Substitutions in a nanobody designed against FK506-binding protein

The target was FK506-binding protein, with the sequence: MGGLIIEDLQEGFGKEAVKGKEITVHYTGWLENGTKFDSSLDRRQPLTITLGVGQVIKGWDEGFGGMKEGGKRKLTIPSEMGYGAHGAGGVIPPHATLIFEVELLKVYE

The starting nanobody, numbered sequentially rather than by an antibody scheme, was: EVQLVESGGGLVQTGDSLRLSCAASGSDFDKRILAWFRQAPGKQRELVARVYGFVLHIYADFAKVRFTISRDTAKQTVYLQMSSLRPEDTAVYYCAVELDGREYWGQGTQVTVSS

Predicted complex (target, then binder):
Amino acid sequence: MGGLIIEDLQEGFGKEAVKGKEITVHYTGWLENGTKFDSSLDRRQPLTITLGVGQVIKGWDEGFGGMKEGGKRKLTIPSEMGYGAHGAGGVIPPHATLIFEVELLKVYE
Amino acid sequence: EVQLVESGGGLVQTGDSLRLSCAASGSDFDKRILAWFRQAPGKQRELVARVYGFVLHIYADFAKVRFTISRDTAKQTVYLQMSSLRPEDTAVYYCAVELDGREYWGQGTQVTVSS
Repeated sequence: MGGLIIEDLQEGFGKEAVKGKEITVHYTGWLENGTKFDSSLDRRQPLTITLGVGQVIKGWDEGFGGMKEGGKRKLTIPSEMGYGAHGAGGVIPPHATLIFEVELLKVYE
Repeated sequence: EVQLVESGGGLVQTGDSLRLSCAASGSDFDKRILAWFRQAPGKQRELVARVYGFVLHIYADFAKVRFTISRDTAKQTVYLQMSSLRPEDTAVYYCAVELDGREYWGQGTQVTVSS
């Protein structure tokens, strides 16, 4: 069974993202075929979430752990950690593997 | 530049379900934060639920179990599915959109839950 694949693209040096902390990130998401379905960069508005509490898909809650401010990662998220068999919003098909590039901008205490 | 029209409110009984809709016109739907707020008589407007792109869904504590926000990009519509309604859910419900740092608000739709 394939799982979450985490590739560090750039090491960060600031505070570490851990479960329960608020973090601010930029991200871009694609389907496996290269179709972009979402990007905070296109909105010029980063996203702030509380990590590890189910505000976001499971692949994100697991994929930011241990990441430090200034870091960048590529996350390859299997459908069971994304939107599963149902997909989302007519944009993400059933059983989709998702590719995200994410940048950790800030970790809050 | 963005117009928001809420619908689906009304008078319902405790325990009922209700689906609110918010149609957005003249907007770039994919570039925005979408939210539902409510304001009960004598209270401040409060967040019910928010969606940001395809990854974030935030719910107020009172809404976590009973309400679901969703969107249909093809229809430029955001929904709020409310179940197990209680009298304390009585409020005017507002759709809100944030685009390029600006907030746009609908006129609101009244939800009244009787015992």

All structures and outcomes described here were predicted by computation, and none was measured experimentally.

The first variant combined D30N+F54W, in the binder's CDR1 and CDR2 respectively. The starting design had no reliable placement on the target, so the contacts of its residues were unknown. The variant underperformed this parent in silico. It could not be placed reliably either, which left the effects of the lost charge and the larger ring unexplained.

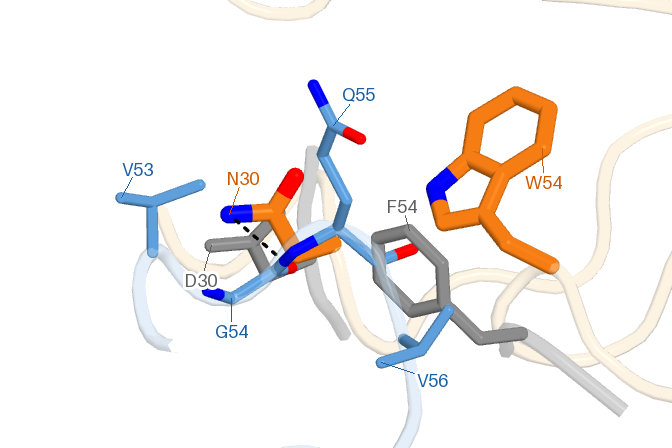
D30N+F54W near target V53, G54, Q55 and V56, with the parent laid onto the new pose, old side chains in gray, new ones in orange and target residues in blue. In every panel, a dashed line is a polar contact in that particular model; the description keeps to bonds found in a majority of the models.

G53Y replaced a CDR2 glycine with a bulky aromatic residue. This variant also underperformed, and its pose remained uncertain. The loop may have needed the flexibility or small size of glycine, although no contacts were available to support that inference.

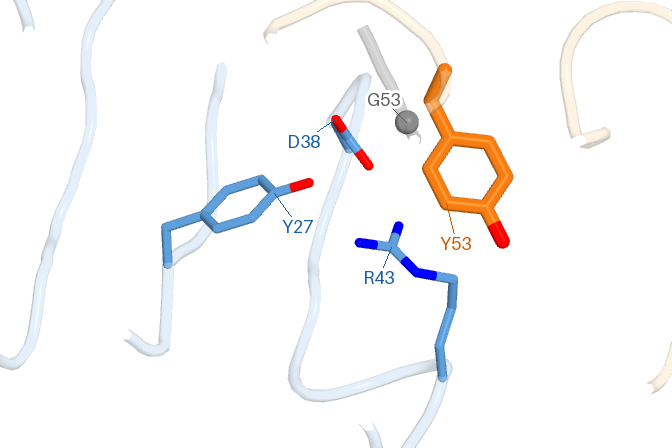
G53Y with target Y27, D38 and R43.

K31E+F54Y reversed a charge in CDR1 and added a hydroxyl to the CDR2 phenylalanine. The parent outperformed it in silico. No dependable pose emerged, and the two substitutions could not be judged separately.

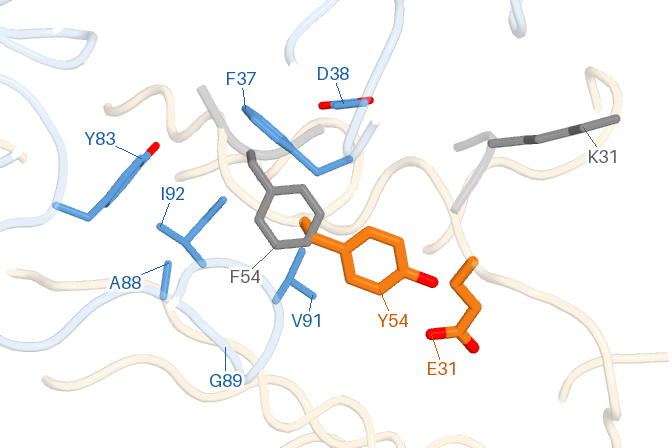
K31E+F54Y among target residues including F37, D38, Y83 and V91.

In F54M+H57T, two CDR2 rings gave way to a flexible thioether and a small polar side chain. The pair underperformed the starting design, again without a pose firm enough to suggest why.

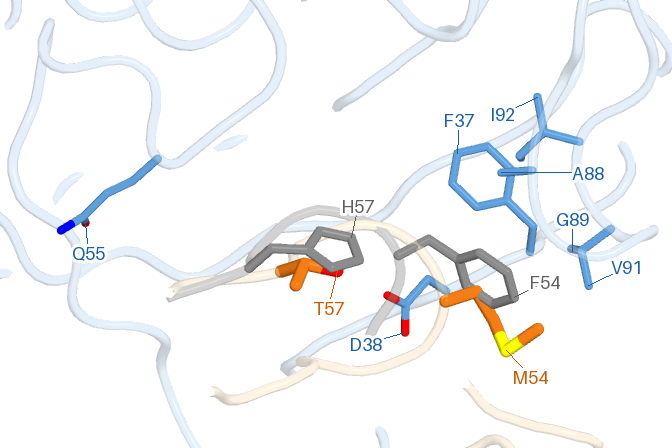
F54M+H57T with target residues including F37, D38, Q55 and V91.

R32W+H57Y put large aromatic side chains in place of a CDR1 arginine and the CDR2 histidine. It outperformed the starting design in silico and became the parent. The binder now had a credible pose, in which Y57 grazed target Q55 and W32 made no persistent contact. Such sparse contacts did not explain the gain, and either substitution may have acted indirectly through loop conformation.

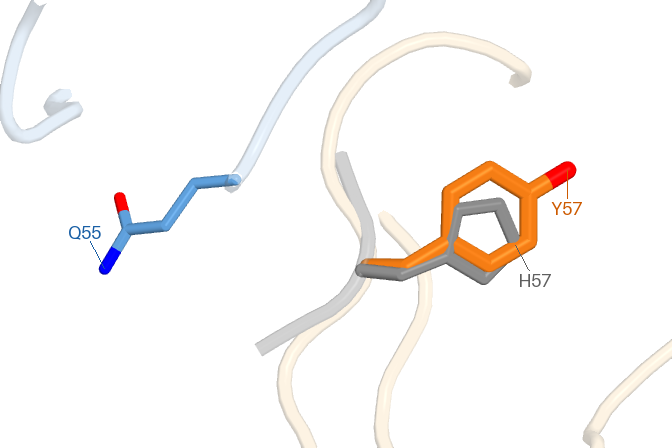
H57Y beside target Q55.

Y52F+L56M altered two CDR2 residues that lay against a target strand, Y52 resting on target L47 and L56 on target L47, I49 and the loop residue Q55. The variant underperformed the new parent by a wide margin. Its pose was no longer reliable, suggesting that this patch was sensitive even to conservative changes, though the missing hydroxyl and the more flexible methionine could not be told apart as causes.

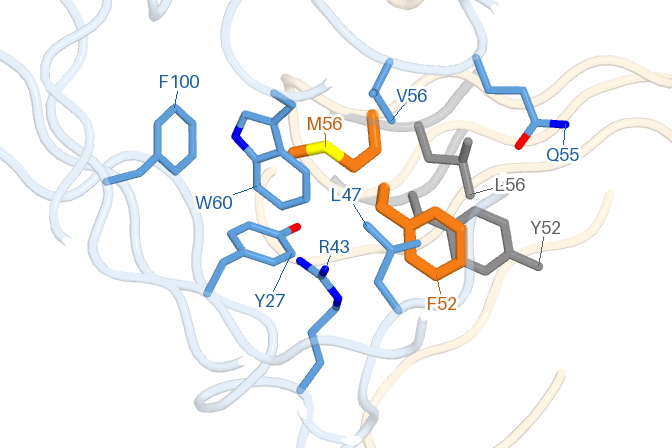
Y52F+L56M with target residues including R43, L47, Q55 and V56.

F54G+Y57I removed two aromatic rings from CDR2. Binder F54 had packed against target F37, D38, A88, V91 and I92 while its backbone hydrogen-bonded to target D38 and Y83, whereas Y57 had only brushed target Q55. In silico, the variant underperformed. It lacked a well-defined pose, plausibly because glycine left a largely hydrophobic surface uncovered and loosened the loop, although Y57I may have contributed.

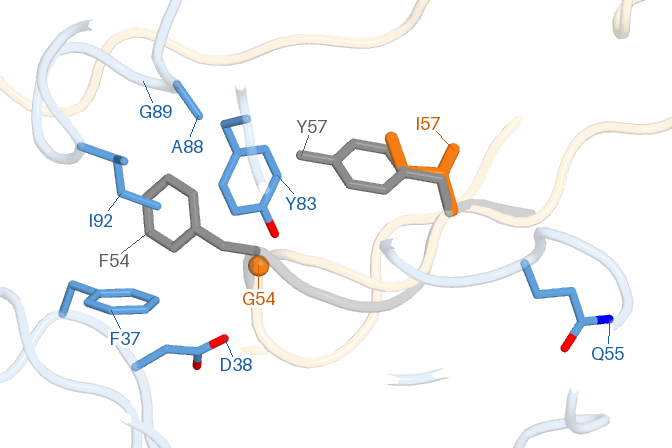
F54G+Y57I laid onto the parent's pose, with target residues including F37, D38, Q55, Y83 and I92.

V55T+Y57T introduced two threonines into CDR2. Binder V55 had sat against the aromatic target residues Y27, W60 and F100, with Y57 at the edge of target Q55. The parent outperformed this variant by far, and the binder could no longer be placed with confidence. Threonine resembles valine in shape, so the cost of burying a hydroxyl among aromatic rings was a likely factor, though it was not tested alone.

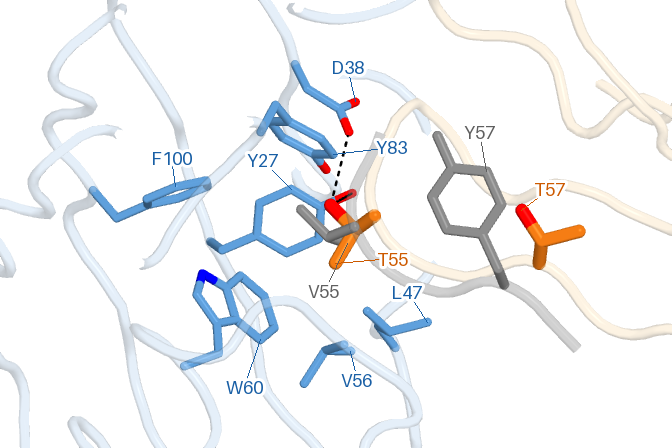
V55T+Y57T with target residues including Y27, W60 and F100.

I33N+Y52E made two positions more polar. In CDR1, I33 had lightly touched target R43 and Q45, and in CDR2, Y52 had rested on target L47. The variant outperformed the parent in silico, and both substitutions were carried forward. N33 and E52 kept the same contacts, which therefore did not account for the improvement. Polar side chains may simply have suited the neighbourhood of target R43 and Q45 better.

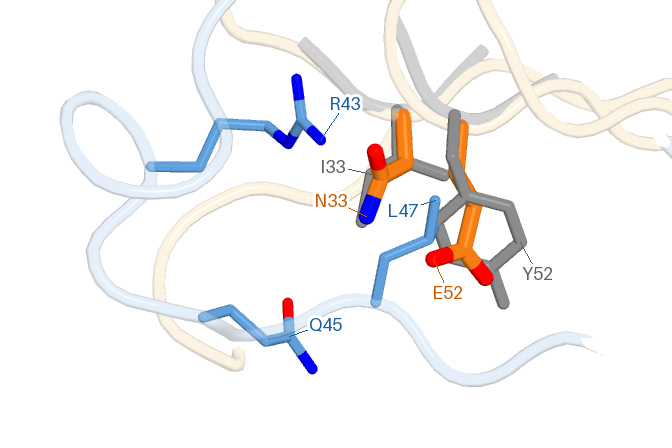
I33N+Y52E with target R43, Q45 and L47.

E52I+F54G exchanged the glutamate lying on target L47 for isoleucine and removed the ring that covered target F37, D38, A88, V91 and I92. This combination underperformed. The binder adopted a different pose, with I52 packing against target Y83 and A88 and hydrogen-bonding through its backbone to Y83, while binder G54 only skimmed target L47, Q55 and V56. The shift was consistent with F54 helping to fix the binder's orientation.

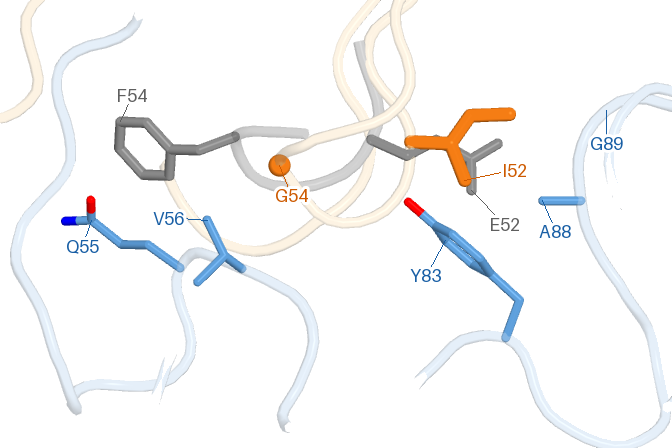
E52I+F54G with the parent laid onto the new pose, near target Q55, V56, Y83, A88 and G89.

V55I+L56H enlarged the CDR2 valine that met target Y27, W60 and F100 and replaced the leucine that met target L47, I49 and Q55. It outperformed the parent in silico and took its place. Binder I55 packed against target Y27, V56, I57 and W60, though not F100, and F54 lost its contact with target A88. Binder H56 retained the leucine's partners, added target V56, and formed hydrogen bonds to target Q55 and the backbone of target T48. Fuller occupation of the hydrophobic pocket, a ring able both to pack and to hydrogen-bond, or the two together could have produced the gain.

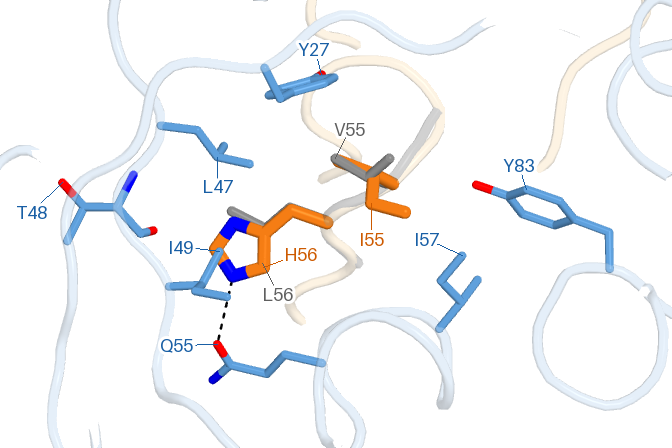
V55I+L56H with target residues including Y27, L47, T48, I49, Q55 and I57.

D100Y replaced a CDR3 aspartate that had formed a salt bridge with target R44. The variant outperformed its parent, and the substitution was retained. Binder Y100 lay against target R43 and R44 and hydrogen-bonded to the backbone of target D42. Aromatic rings pack well along arginine side chains, and this arrangement was probably worth more than an ion pair competing with water.

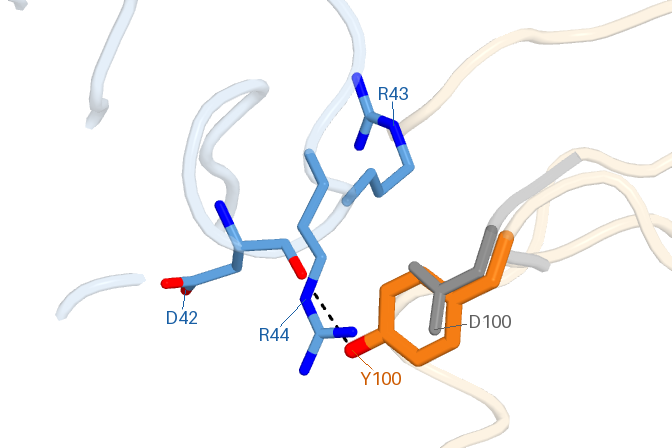
D100Y with target D42, R43 and R44.

K31E+I58V changed a CDR1 lysine that packed against target D42 and shortened a CDR2 isoleucine with no lasting target contact. It underperformed heavily in silico. Binder E31 still touched target D42 and made a backbone hydrogen bond to target R43, but its negative charge now lay close to target D38 and D42. Binder V58 grazed target Q55, and N33 gained a hydrogen bond to target Q45. Charge repulsion seemed to outweigh these additions.

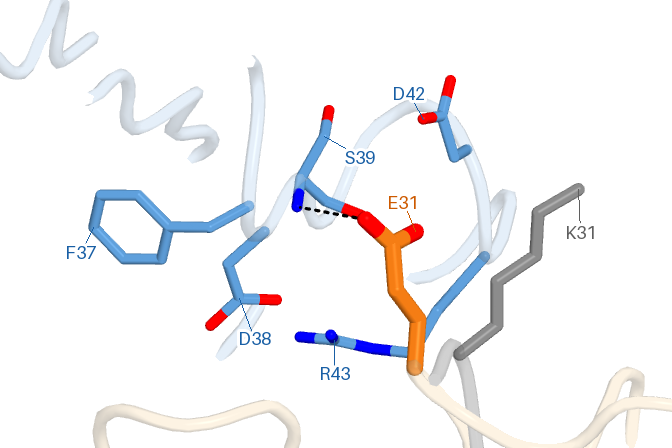
K31E with target F37, D38, S39, D42 and R43.

D30N+I58V involved a CDR1 and a CDR2 residue, neither in steady contact with the target. The variant performed on a par with the parent, which was kept. Neither new side chain engaged the target, and the apparent tolerance of V58 pointed to K31E as the source of the preceding loss.

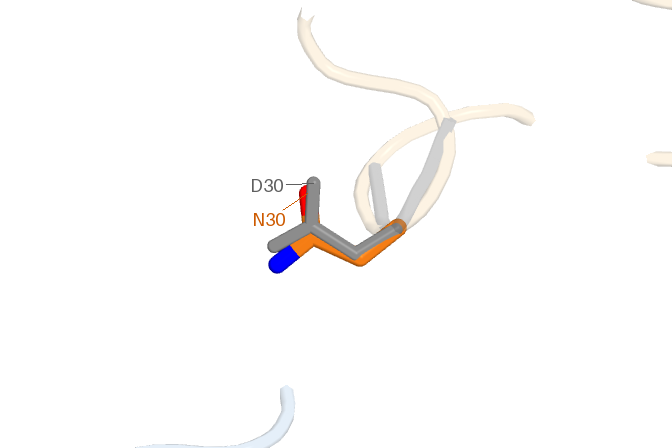
D30N, with no target residue near enough to be drawn.

E52R+F54V reversed the charge of the CDR2 residue on target L47 and shrank the phenylalanine, which in this parent packed against target D38 and V91. In silico, the parent outperformed it by a large margin. Binder R52 still rested on target L47, and V54 preserved the backbone hydrogen bonds to target D38 and Y83, packing against target F37 and D38 but no longer V91. Elsewhere, binder N33 gained a hydrogen bond to target Q45 and I58 came against target Q55. Valine's shorter reach or an added positive charge in the region of target R43 might have been responsible, but the two were not separated.

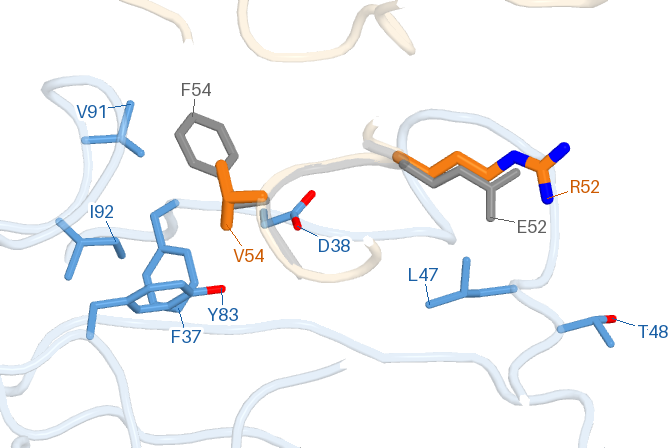
E52R+F54V with target residues including F37, D38, L47, Y83 and V91.

L99H replaced the CDR3 leucine that leaned on target R43. The variant underperformed the parent. H99 made no persistent target contact, suggesting that nonpolar packing against the arginine had been useful and that the more polar ring could not reproduce it.

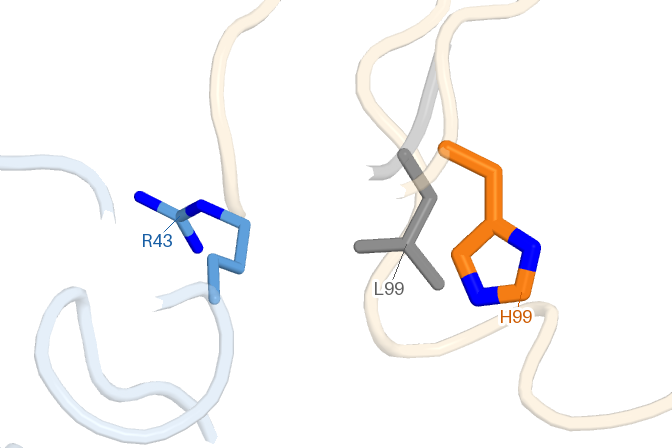
L99H beside target R43.

K31E was then made alone, at the CDR1 lysine that rested against target D42. It greatly underperformed in silico. Binder E31 maintained the packing but brought its carboxylate close to that of target D42. The charge reversal was thus sufficient for a large loss, most likely through repulsion.

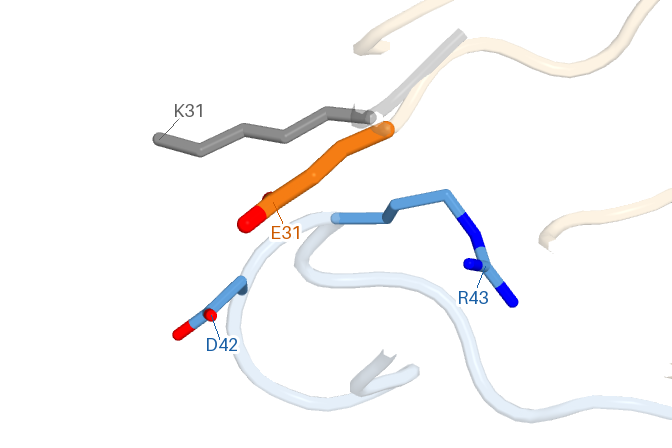
K31E with target D42 and R43.

The best design overall carried R32W+I33N+Y52E+V55I+L56H+H57Y+D100Y. It far outperformed the starting nanobody in silico and had a confidently predicted interface. Its sequence was: EVQLVESGGGLVQTGDSLRLSCAASGSDFDKWNLAWFRQAPGKQRELVARVEGFIHYIYADFAKVRFTISRDTAKQTVYLQMSSLRPEDTAVYYCAVELYGREYWGQGTQVTVSS

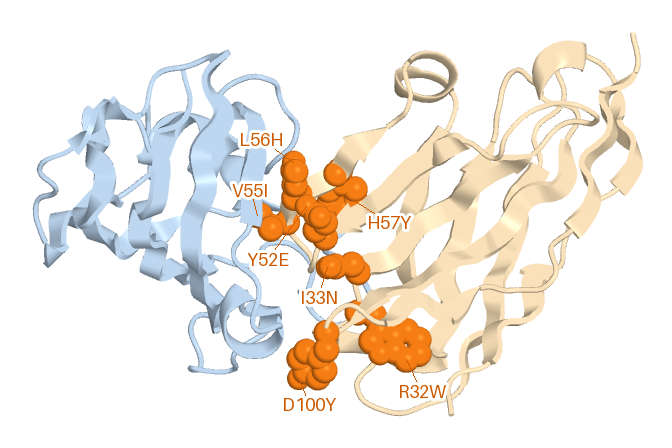
The whole final complex, with the target in pale blue, the binder in pale orange and side chains that differ from the start as orange spheres.

Taken together, the predictions favored an interface centred on CDR2. At binder position 54 they favored phenylalanine, packed against target D38 and V91 with its backbone bonded to target D38 and Y83; every variant that replaced it underperformed, although each carried a second substitution. They favored an aliphatic side chain such as isoleucine at position 55, in the pocket lined by target Y27, V56, I57 and W60, together with a histidine at 56 that packed along target L47 and I49 and hydrogen-bonded to target T48 and Q55. Binder E52 lay on target L47, and Y57 paired backbone to backbone with target Q55. The binder's framework residue T73, which was never varied, hydrogen-bonded to the backbone of target G89 and packed against target V91.

Along the target's D42 to R44 segment, the predictions favored lysine at binder position 31, leucine at 99 and tyrosine rather than aspartate at 100. They disfavored an acidic residue at 31, histidine at 99 and, in the starting design, tyrosine at 53. Evidence from paired substitutions also argued against small residues at 54 and a polar one at 55, whereas conservative changes at the noncontacting positions 30 and 58 made little difference.